Scientist: What surface does this nanobody cover on its target, the glycine--tRNA ligase beta subunit from Gammaproteobacteria?

Colleague: A largely hydrophobic patch of helices with a few charged side chains, plus an adjoining loop. All the structures and effects on binding here come from a computational model, and none from a laboratory measurement.

Scientist: The target sequence is: MAKAEDDIGTIDVALCVEPAEQVLAQSVLSLAKEVQPLIAQGEYTAVLDKLAGLRQPVDNFFDNVMVNAEDAKLRQNRLAILNTLQGLFLQVADISLLQ

The starting nanobody is: QVQLQESGGGLVQAGGSLRLSCAASGRGFILRPAGWYRQAPGKERELVATIITGGGAEYADSVRGRFTIARDNAKNTVYLQMNSLNPEDTAVYYCNALTEPVGTGIFNIYWGQGTQVTVSS

Backbone model:
Amino acid sequence: MAKAEDDIGTIDVALCVEPAEQVLAQSVLSLAKEVQPLIAQGEYTAVLDKLAGLRQPVDNFFDNVMVNAEDAKLRQNRLAILNTLQGLFLQVADISLLQ
Amino acid sequence: QVQLQESGGGLVQAGGSLRLSCAASGRGFILRPAGWYRQAPGKERELVATIITGGGAEYADSVRGRFTIARDNAKNTVYLQMNSLNPEDTAVYYCNALTEPVGTGIFNIYWGQGTQVTVSS
Repeated sequence: MAKAEDDIGTIDVALCVEPAEQVLAQSVLSLAKEVQPLIAQGEYTAVLDKLAGLRQPVDNFFDNVMVNAEDAKLRQNRLAILNTLQGLFLQVADISLLQ
Repeated sequence: QVQLQESGGGLVQAGGSLRLSCAASGRGFILRPAGWYRQAPGKERELVATIITGGGAEYADSVRGRFTIARDNAKNTVYLQMNSLNPEDTAVYYCNALTEPVGTGIFNIYWGQGTQVTVSS
């Protein structure tokens, strides 16, 4: 696993060299854009439905992609994908607790 | 809640072998990438080996060919088989893993408390 002091930046699609990595990164970036207006409109069921669609891409990513790659740029990018994904789920979890 | 517990450390003579285990306890989670790190006195913690859910593994150059990481996903356990040990392998060995509560997309990183490995000449 990456150290806590690693620089975790934004996702760079050009660094996504594995097929499962490319699919997950594209799905996460697309969903990040799609859920913003739905959250603003209170459409939480629609948000949860979209997040549920990430199950297979997430499983494929973890089955086939070495997250702790020796190349630091690849490693940091893979962590950025996971951090962005987690942010989407946490955003929904925080909203449900407030309701 | 997930807890990681290492076992299998101890004192061994140079040339010997040890098998470390890291058991993840808890329910309702998926064990994702996991690994072993070590820290010798006065040195920084270093990655020893890492393994992804599908079984692909990578190793530090200093242990390649001597150590083997494996996992048993049904038991949520990760192993480190250490062969041809030398005194430079003396360190506290830590297990680490990324976990996901089933289907949540929320990830937690856990560390074990460490197990001492001492290799005497």

Numbering each chain sequentially, without an antibody scheme, what does the nanobody swap Gly103Gln do?

Colleague: Gly103, in the binding loop CDR3, only grazes target Arg55 and Phe89. The swap is predicted to weaken binding greatly. No reliable pose emerges, so there are no new contacts to read, but the loop may need glycine's flexibility here.

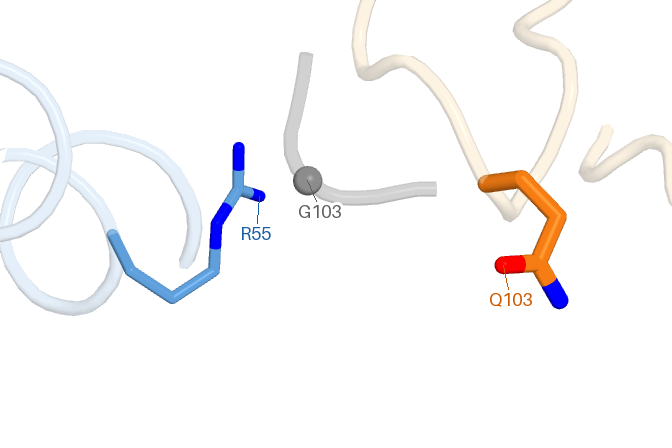
Gly103Gln overlaid on the earlier pose near target Arg55, with the old residue gray, the new one orange and target residues blue. Here and below, any dashes link polar atoms that lie close in one sampled model; the text counts only contacts that most of the models share.

Scientist: What about Thr104Glu, next door?

Colleague: Thr104 also brushes target Arg55 and Phe89. This variant underperforms the start by a wide margin in silico, and its placement is uncertain. A nearby arginine evidently does not guarantee a useful partner for an added negative charge.

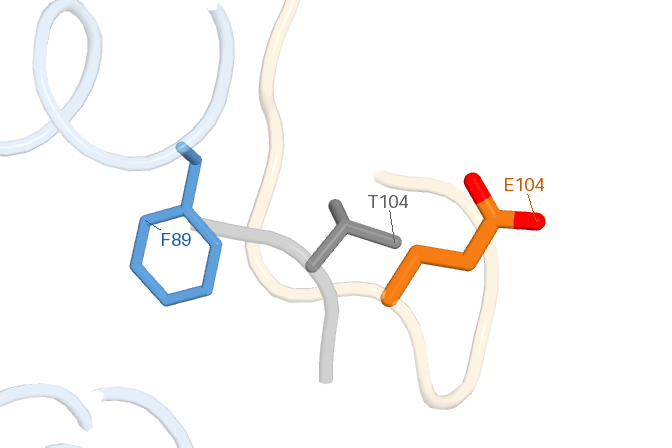
Thr104Glu overlaid on the earlier pose, with target Phe89.

Scientist: And Arg32Ile, in CDR1?

Colleague: Arg32 forms a salt bridge with target Asp59 and rests against Phe62, though it lies near the target's like-charged Arg55. The calculation strongly disfavors the swap and finds no dependable pose. Losing the bridge probably costs more than relieving the repulsion gains.

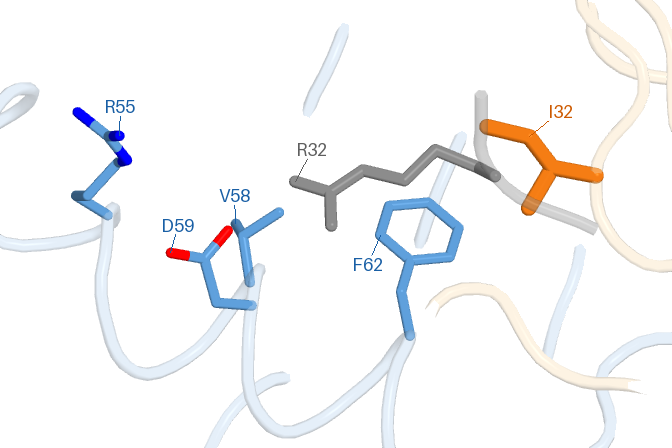
Arg32Ile with target Arg55, Val58, Asp59 and Phe62.

Scientist: How does Gly103Ser fare?

Colleague: It replaces the same glycine that skims target Arg55 and Phe89, and is predicted to destabilize the complex severely. The pose is again unresolved. Since small serine fares like glutamine, the backbone may need a shape that glycine adopts most easily.

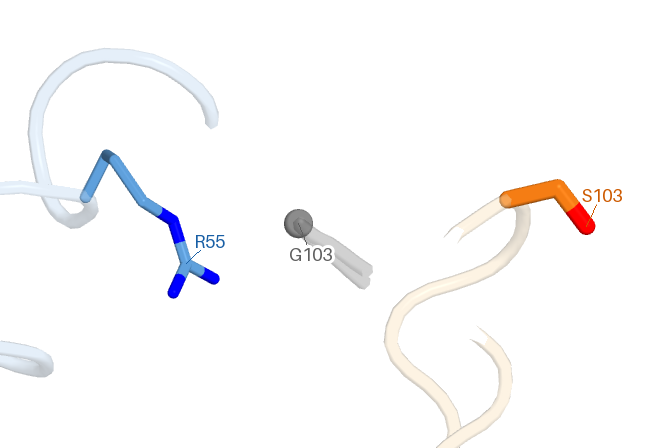
Gly103Ser overlaid on the earlier pose, with target Arg55.

Scientist: What happens with Arg32Asn?

Colleague: The arginine pairs with target Asp59 and leans on Phe62. Asparagine is predicted to weaken binding sharply, with no trustworthy arrangement of the chains. It is polar but short and neutral, suggesting that polarity cannot replace arginine's reach and charge.

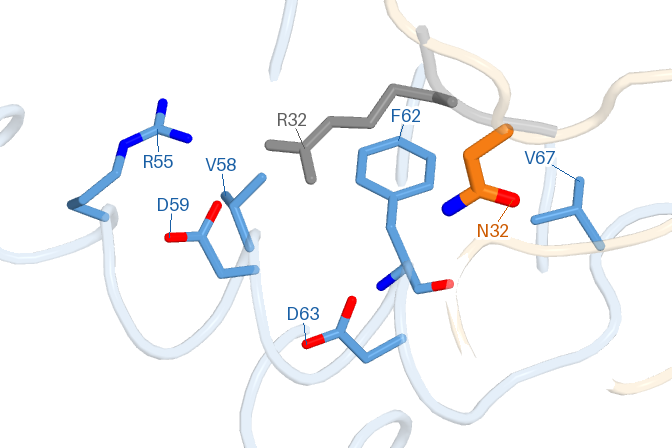
Arg32Asn overlaid on the earlier pose, with target residues including Arg55, Asp59 and Phe62.

Scientist: And Phe107Trp, in CDR3?

Colleague: Phe107 nestles against target Phe62, Leu82, Leu85 and Gln86, and its backbone hydrogen bonds to Gln86. The variant is heavily disfavored by the calculation, which cannot place it reliably. Tryptophan's larger double ring may not fit the space a phenyl ring fills.

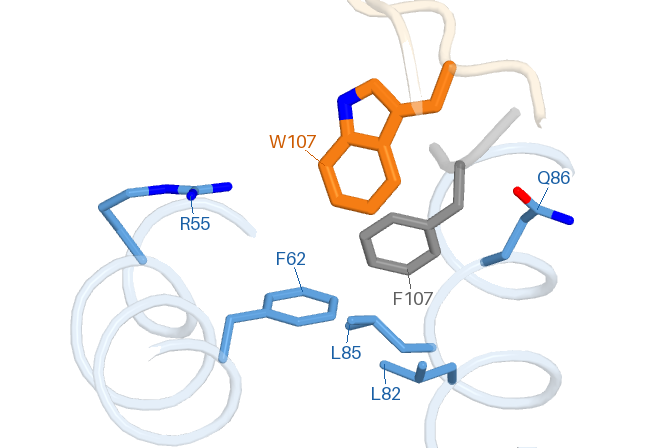
Phe107Trp overlaid on the earlier pose, with target Arg55, Phe62, Leu82, Leu85 and Gln86.

Scientist: What does Glu100Gly do?

Colleague: Glu100, in CDR3, makes a salt bridge with target Arg55. The variant underperforms in silico. Glycine keeps no consistent contact with the target, and removing the whole side chain may leave a gap or loosen the loop.

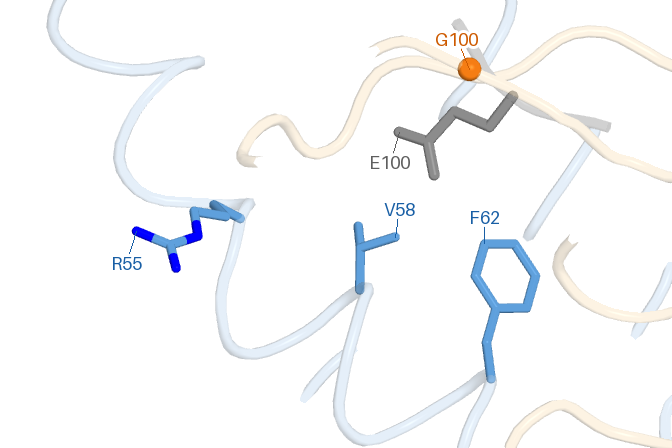
Glu100Gly with target Arg55, Val58 and Phe62.

Scientist: How about Gly105Thr?

Colleague: This CDR3 glycine lightly touches target Arg55, Leu85, Gln86 and Phe89. Threonine is predicted to destabilize the complex greatly, leaving no credible pose. It branches right beside the backbone, which may be awkward at this point in the loop.

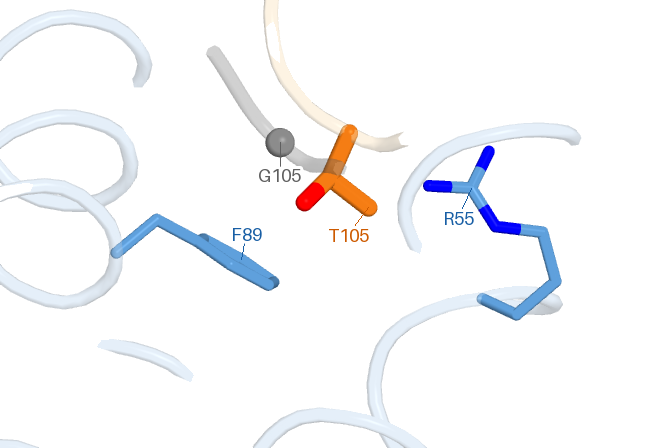
Gly105Thr overlaid on the earlier pose, with target Arg55 and Phe89.

Scientist: And Thr104Tyr?

Colleague: The threonine has only glancing contact with target Arg55 and Phe89. Tyrosine is strongly disfavored by the calculation, and its contacts are uncertain. Both it and glutamate are longer than threonine, so this position may need a compact residue.

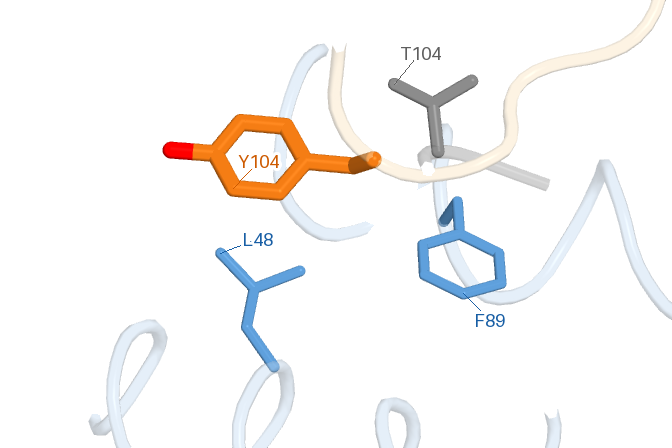
Thr104Tyr with target Leu48 and Phe89.

Scientist: What about Gly54Arg, in CDR2?

Colleague: Gly54 sits at the fringe of target Phe62 and Asp63. The swap is predicted to weaken binding substantially. No reliable pose supports pairing with the aspartate, and arginine may crowd the interface or distort the turn.

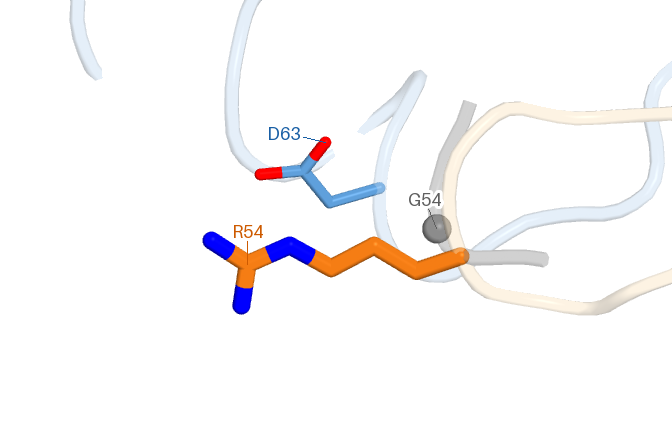
Gly54Arg with target Asp63.

Scientist: And Asn96Ala?

Colleague: Asn96, at the base of CDR3, lies against target Met1. Alanine underperforms markedly in silico, with no settled pose. That contact hardly explains so large an effect, though asparagine might help support the loop. The starting sequence remains the working design.

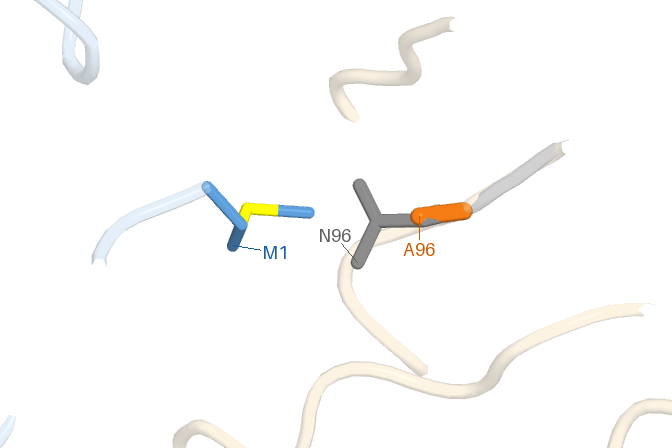
Asn96Ala overlaid on the earlier pose, with target Met1.

Scientist: What comes of Glu100Gln?

Colleague: It replaces the glutamate that bridges to target Arg55 with a neutral residue of similar size. This is predicted to strengthen binding greatly, and the variant becomes the working design. Gln100 only grazes target Val58 and Phe62. Elsewhere, nanobody Thr104 now packs against target Phe89, while nanobody Phe107 loses its packing against Gln86.

Glycine and glutamine both remove the salt bridge, so that loss cannot by itself explain the gain. Keeping the side chain's bulk without its charge may let CDR3 settle better against a hydrophobic surface.

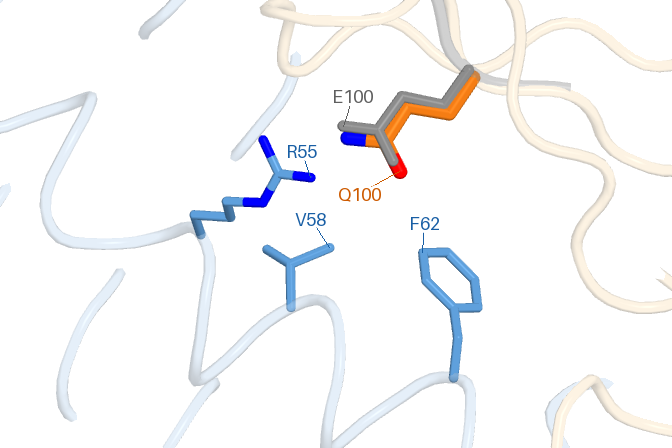
Glu100Gln with target Arg55, Val58 and Phe62.

Scientist: On that background, what does Leu98Met do?

Colleague: In the working design, this CDR3 leucine rests on target Phe62. The swap is favored by the calculation and is carried forward. Methionine keeps Phe62 and also reaches target Met1 and Leu82, probably because its longer, unbranched chain can follow the surface more closely.

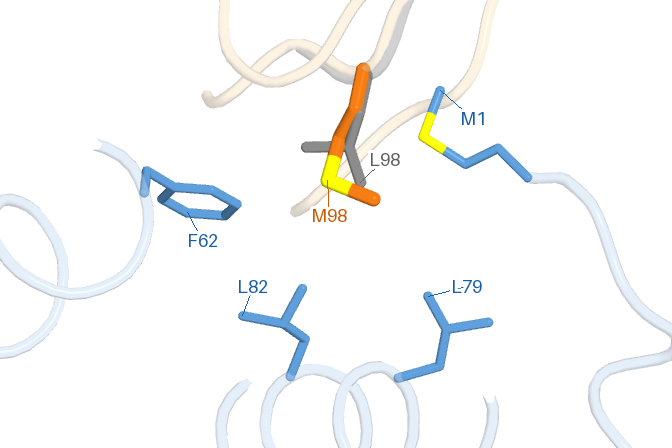
Leu98Met with target Met1, Phe62, Leu79 and Leu82.

Scientist: And Ile52Phe?

Colleague: Ile52, in CDR2, lies along target Asn64, Val65 and Met66, where a helix gives way to the loop. Phenylalanine is predicted to destabilize the complex severely relative to the working design. No convincing pose remains, perhaps because a broad, rigid ring cannot fit where isoleucine does.

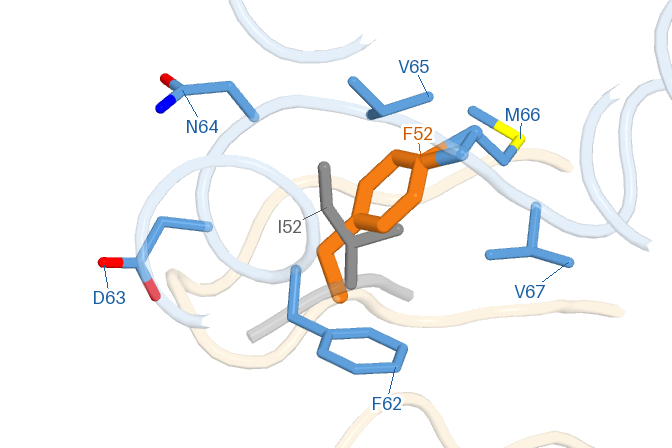
Ile52Phe with the target stretch from Phe62 to Val67.

Scientist: How does Arg32Pro fare?

Colleague: Arg32 still bridges to target Asp59 and contacts Phe62. Proline underperforms drastically in silico and leaves the pose undetermined. Like isoleucine and asparagine, it lacks the long, positive side chain that seems necessary here, and it may also strain the backbone.

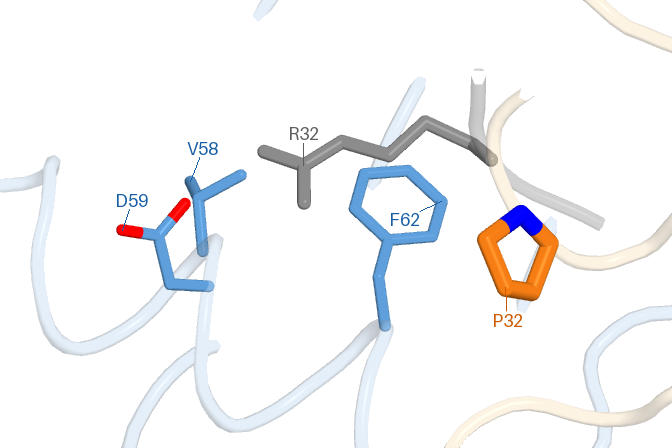
Arg32Pro overlaid on the earlier pose, with target Val58, Asp59 and Phe62.

Scientist: What about Gly105Phe?

Colleague: In the working design, Gly105 just brushes target Leu85, Gln86 and Phe89. The swap is predicted to stabilize the complex, and it is kept. The ring lies against target Leu51, Leu54, Arg55, Val58, Leu85 and Phe89. Nanobody Thr50 gains packing with target Asn68, and Phe107 with target Val58. In exchange, nanobody Tyr37 loses a hydrogen bond to target Asn68, while Met98 and Ile106 lose packing with target Met1 and Gln86, respectively.

The ring probably fills a hydrophobic hollow between helices that threonine is too short and polar to use. The threonine variant lacks the swaps at 98 and 100, however, so the background may matter too.

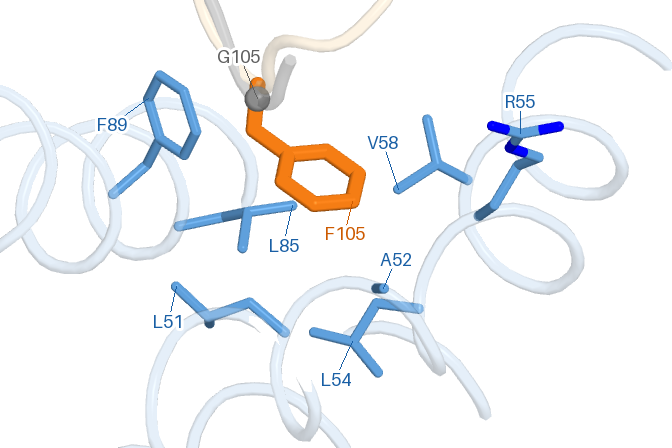
Gly105Phe with target Leu51, Ala52, Leu54, Arg55, Val58, Leu85 and Phe89.

Scientist: And Glu58Asp, in CDR2?

Colleague: Nanobody Glu58 rests against target Met66. Predicted binding is essentially unchanged, so the working design keeps glutamate. The shorter aspartate scarcely reaches Met66. Meanwhile, nanobody Tyr37 hydrogen bonds to target Asn68, nanobody Asn96 does so to the backbone of target Met1, and nanobody Thr53 packs against target Phe62. These gains may offset the loss.

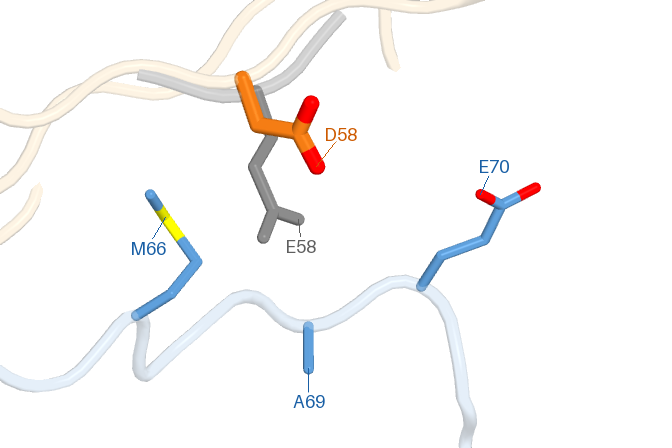
Glu58Asp with target Met66, Ala69 and Glu70.

Scientist: What does Ala57Ile do?

Colleague: Ala57, also in CDR2, has marginal contact with target Met66. The variant performs about level with the working design in silico and is not kept. Isoleucine likewise only skims Met66, so its extra bulk apparently finds little to engage.

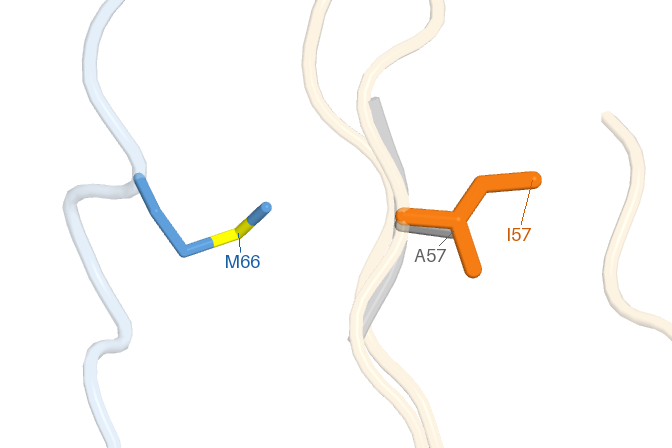
Ala57Ile with target Met66.

Scientist: Which design comes out best overall?

Colleague: The one carrying Glu100Gln, Leu98Met and Gly105Phe. It far outperforms the start in silico, and its interface is confidently predicted.

Its sequence is: QVQLQESGGGLVQAGGSLRLSCAASGRGFILRPAGWYRQAPGKERELVATIITGGGAEYADSVRGRFTIARDNAKNTVYLQMNSLNPEDTAVYYCNAMTQPVGTFIFNIYWGQGTQVTVSS

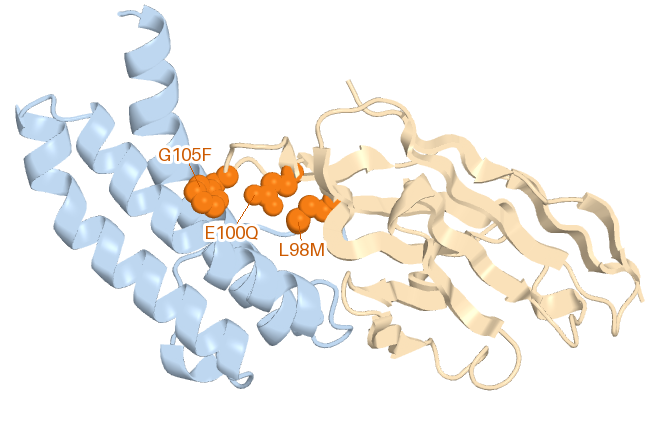
The whole final complex, with the target pale blue, the nanobody pale orange and the side chains that differ from the start as orange spheres.

Scientist: So what does this target want from a binder?

Colleague: The predictions favor hydrophobic CDR3 side chains fitted to the helices. Nanobody Phe105 covers the patch around target Leu51, Leu54 and Phe89, while Phe107 meets target Val58, Phe62, Leu82 and Leu85. A flexible Met98 reaches target Phe62 and Leu82, and Ile106 covers target Phe89 and Leu90. Around them, the calculation prefers neutral glutamine at 100, glycine at 103, compact threonine at 104 and asparagine at 96.

Outside CDR3, it favors keeping Arg32 for the salt bridge to target Asp59, and Ile52 along target Asn64 to Met66. The modelled interface also retains packing by nanobody Pro33 and Thr50, and a backbone hydrogen bond from Thr53 to target Phe62. The swaps at nanobody positions 57 and 58 matter little.

The predictions argue against replacing Arg32 or Gly103, stripping position 100 down to glycine, putting threonine at 105, or adding bulk at 52, 54, 104 or 107. They favor a larger side chain where the target appears to offer hydrophobic room for it, as it does for phenylalanine at 105.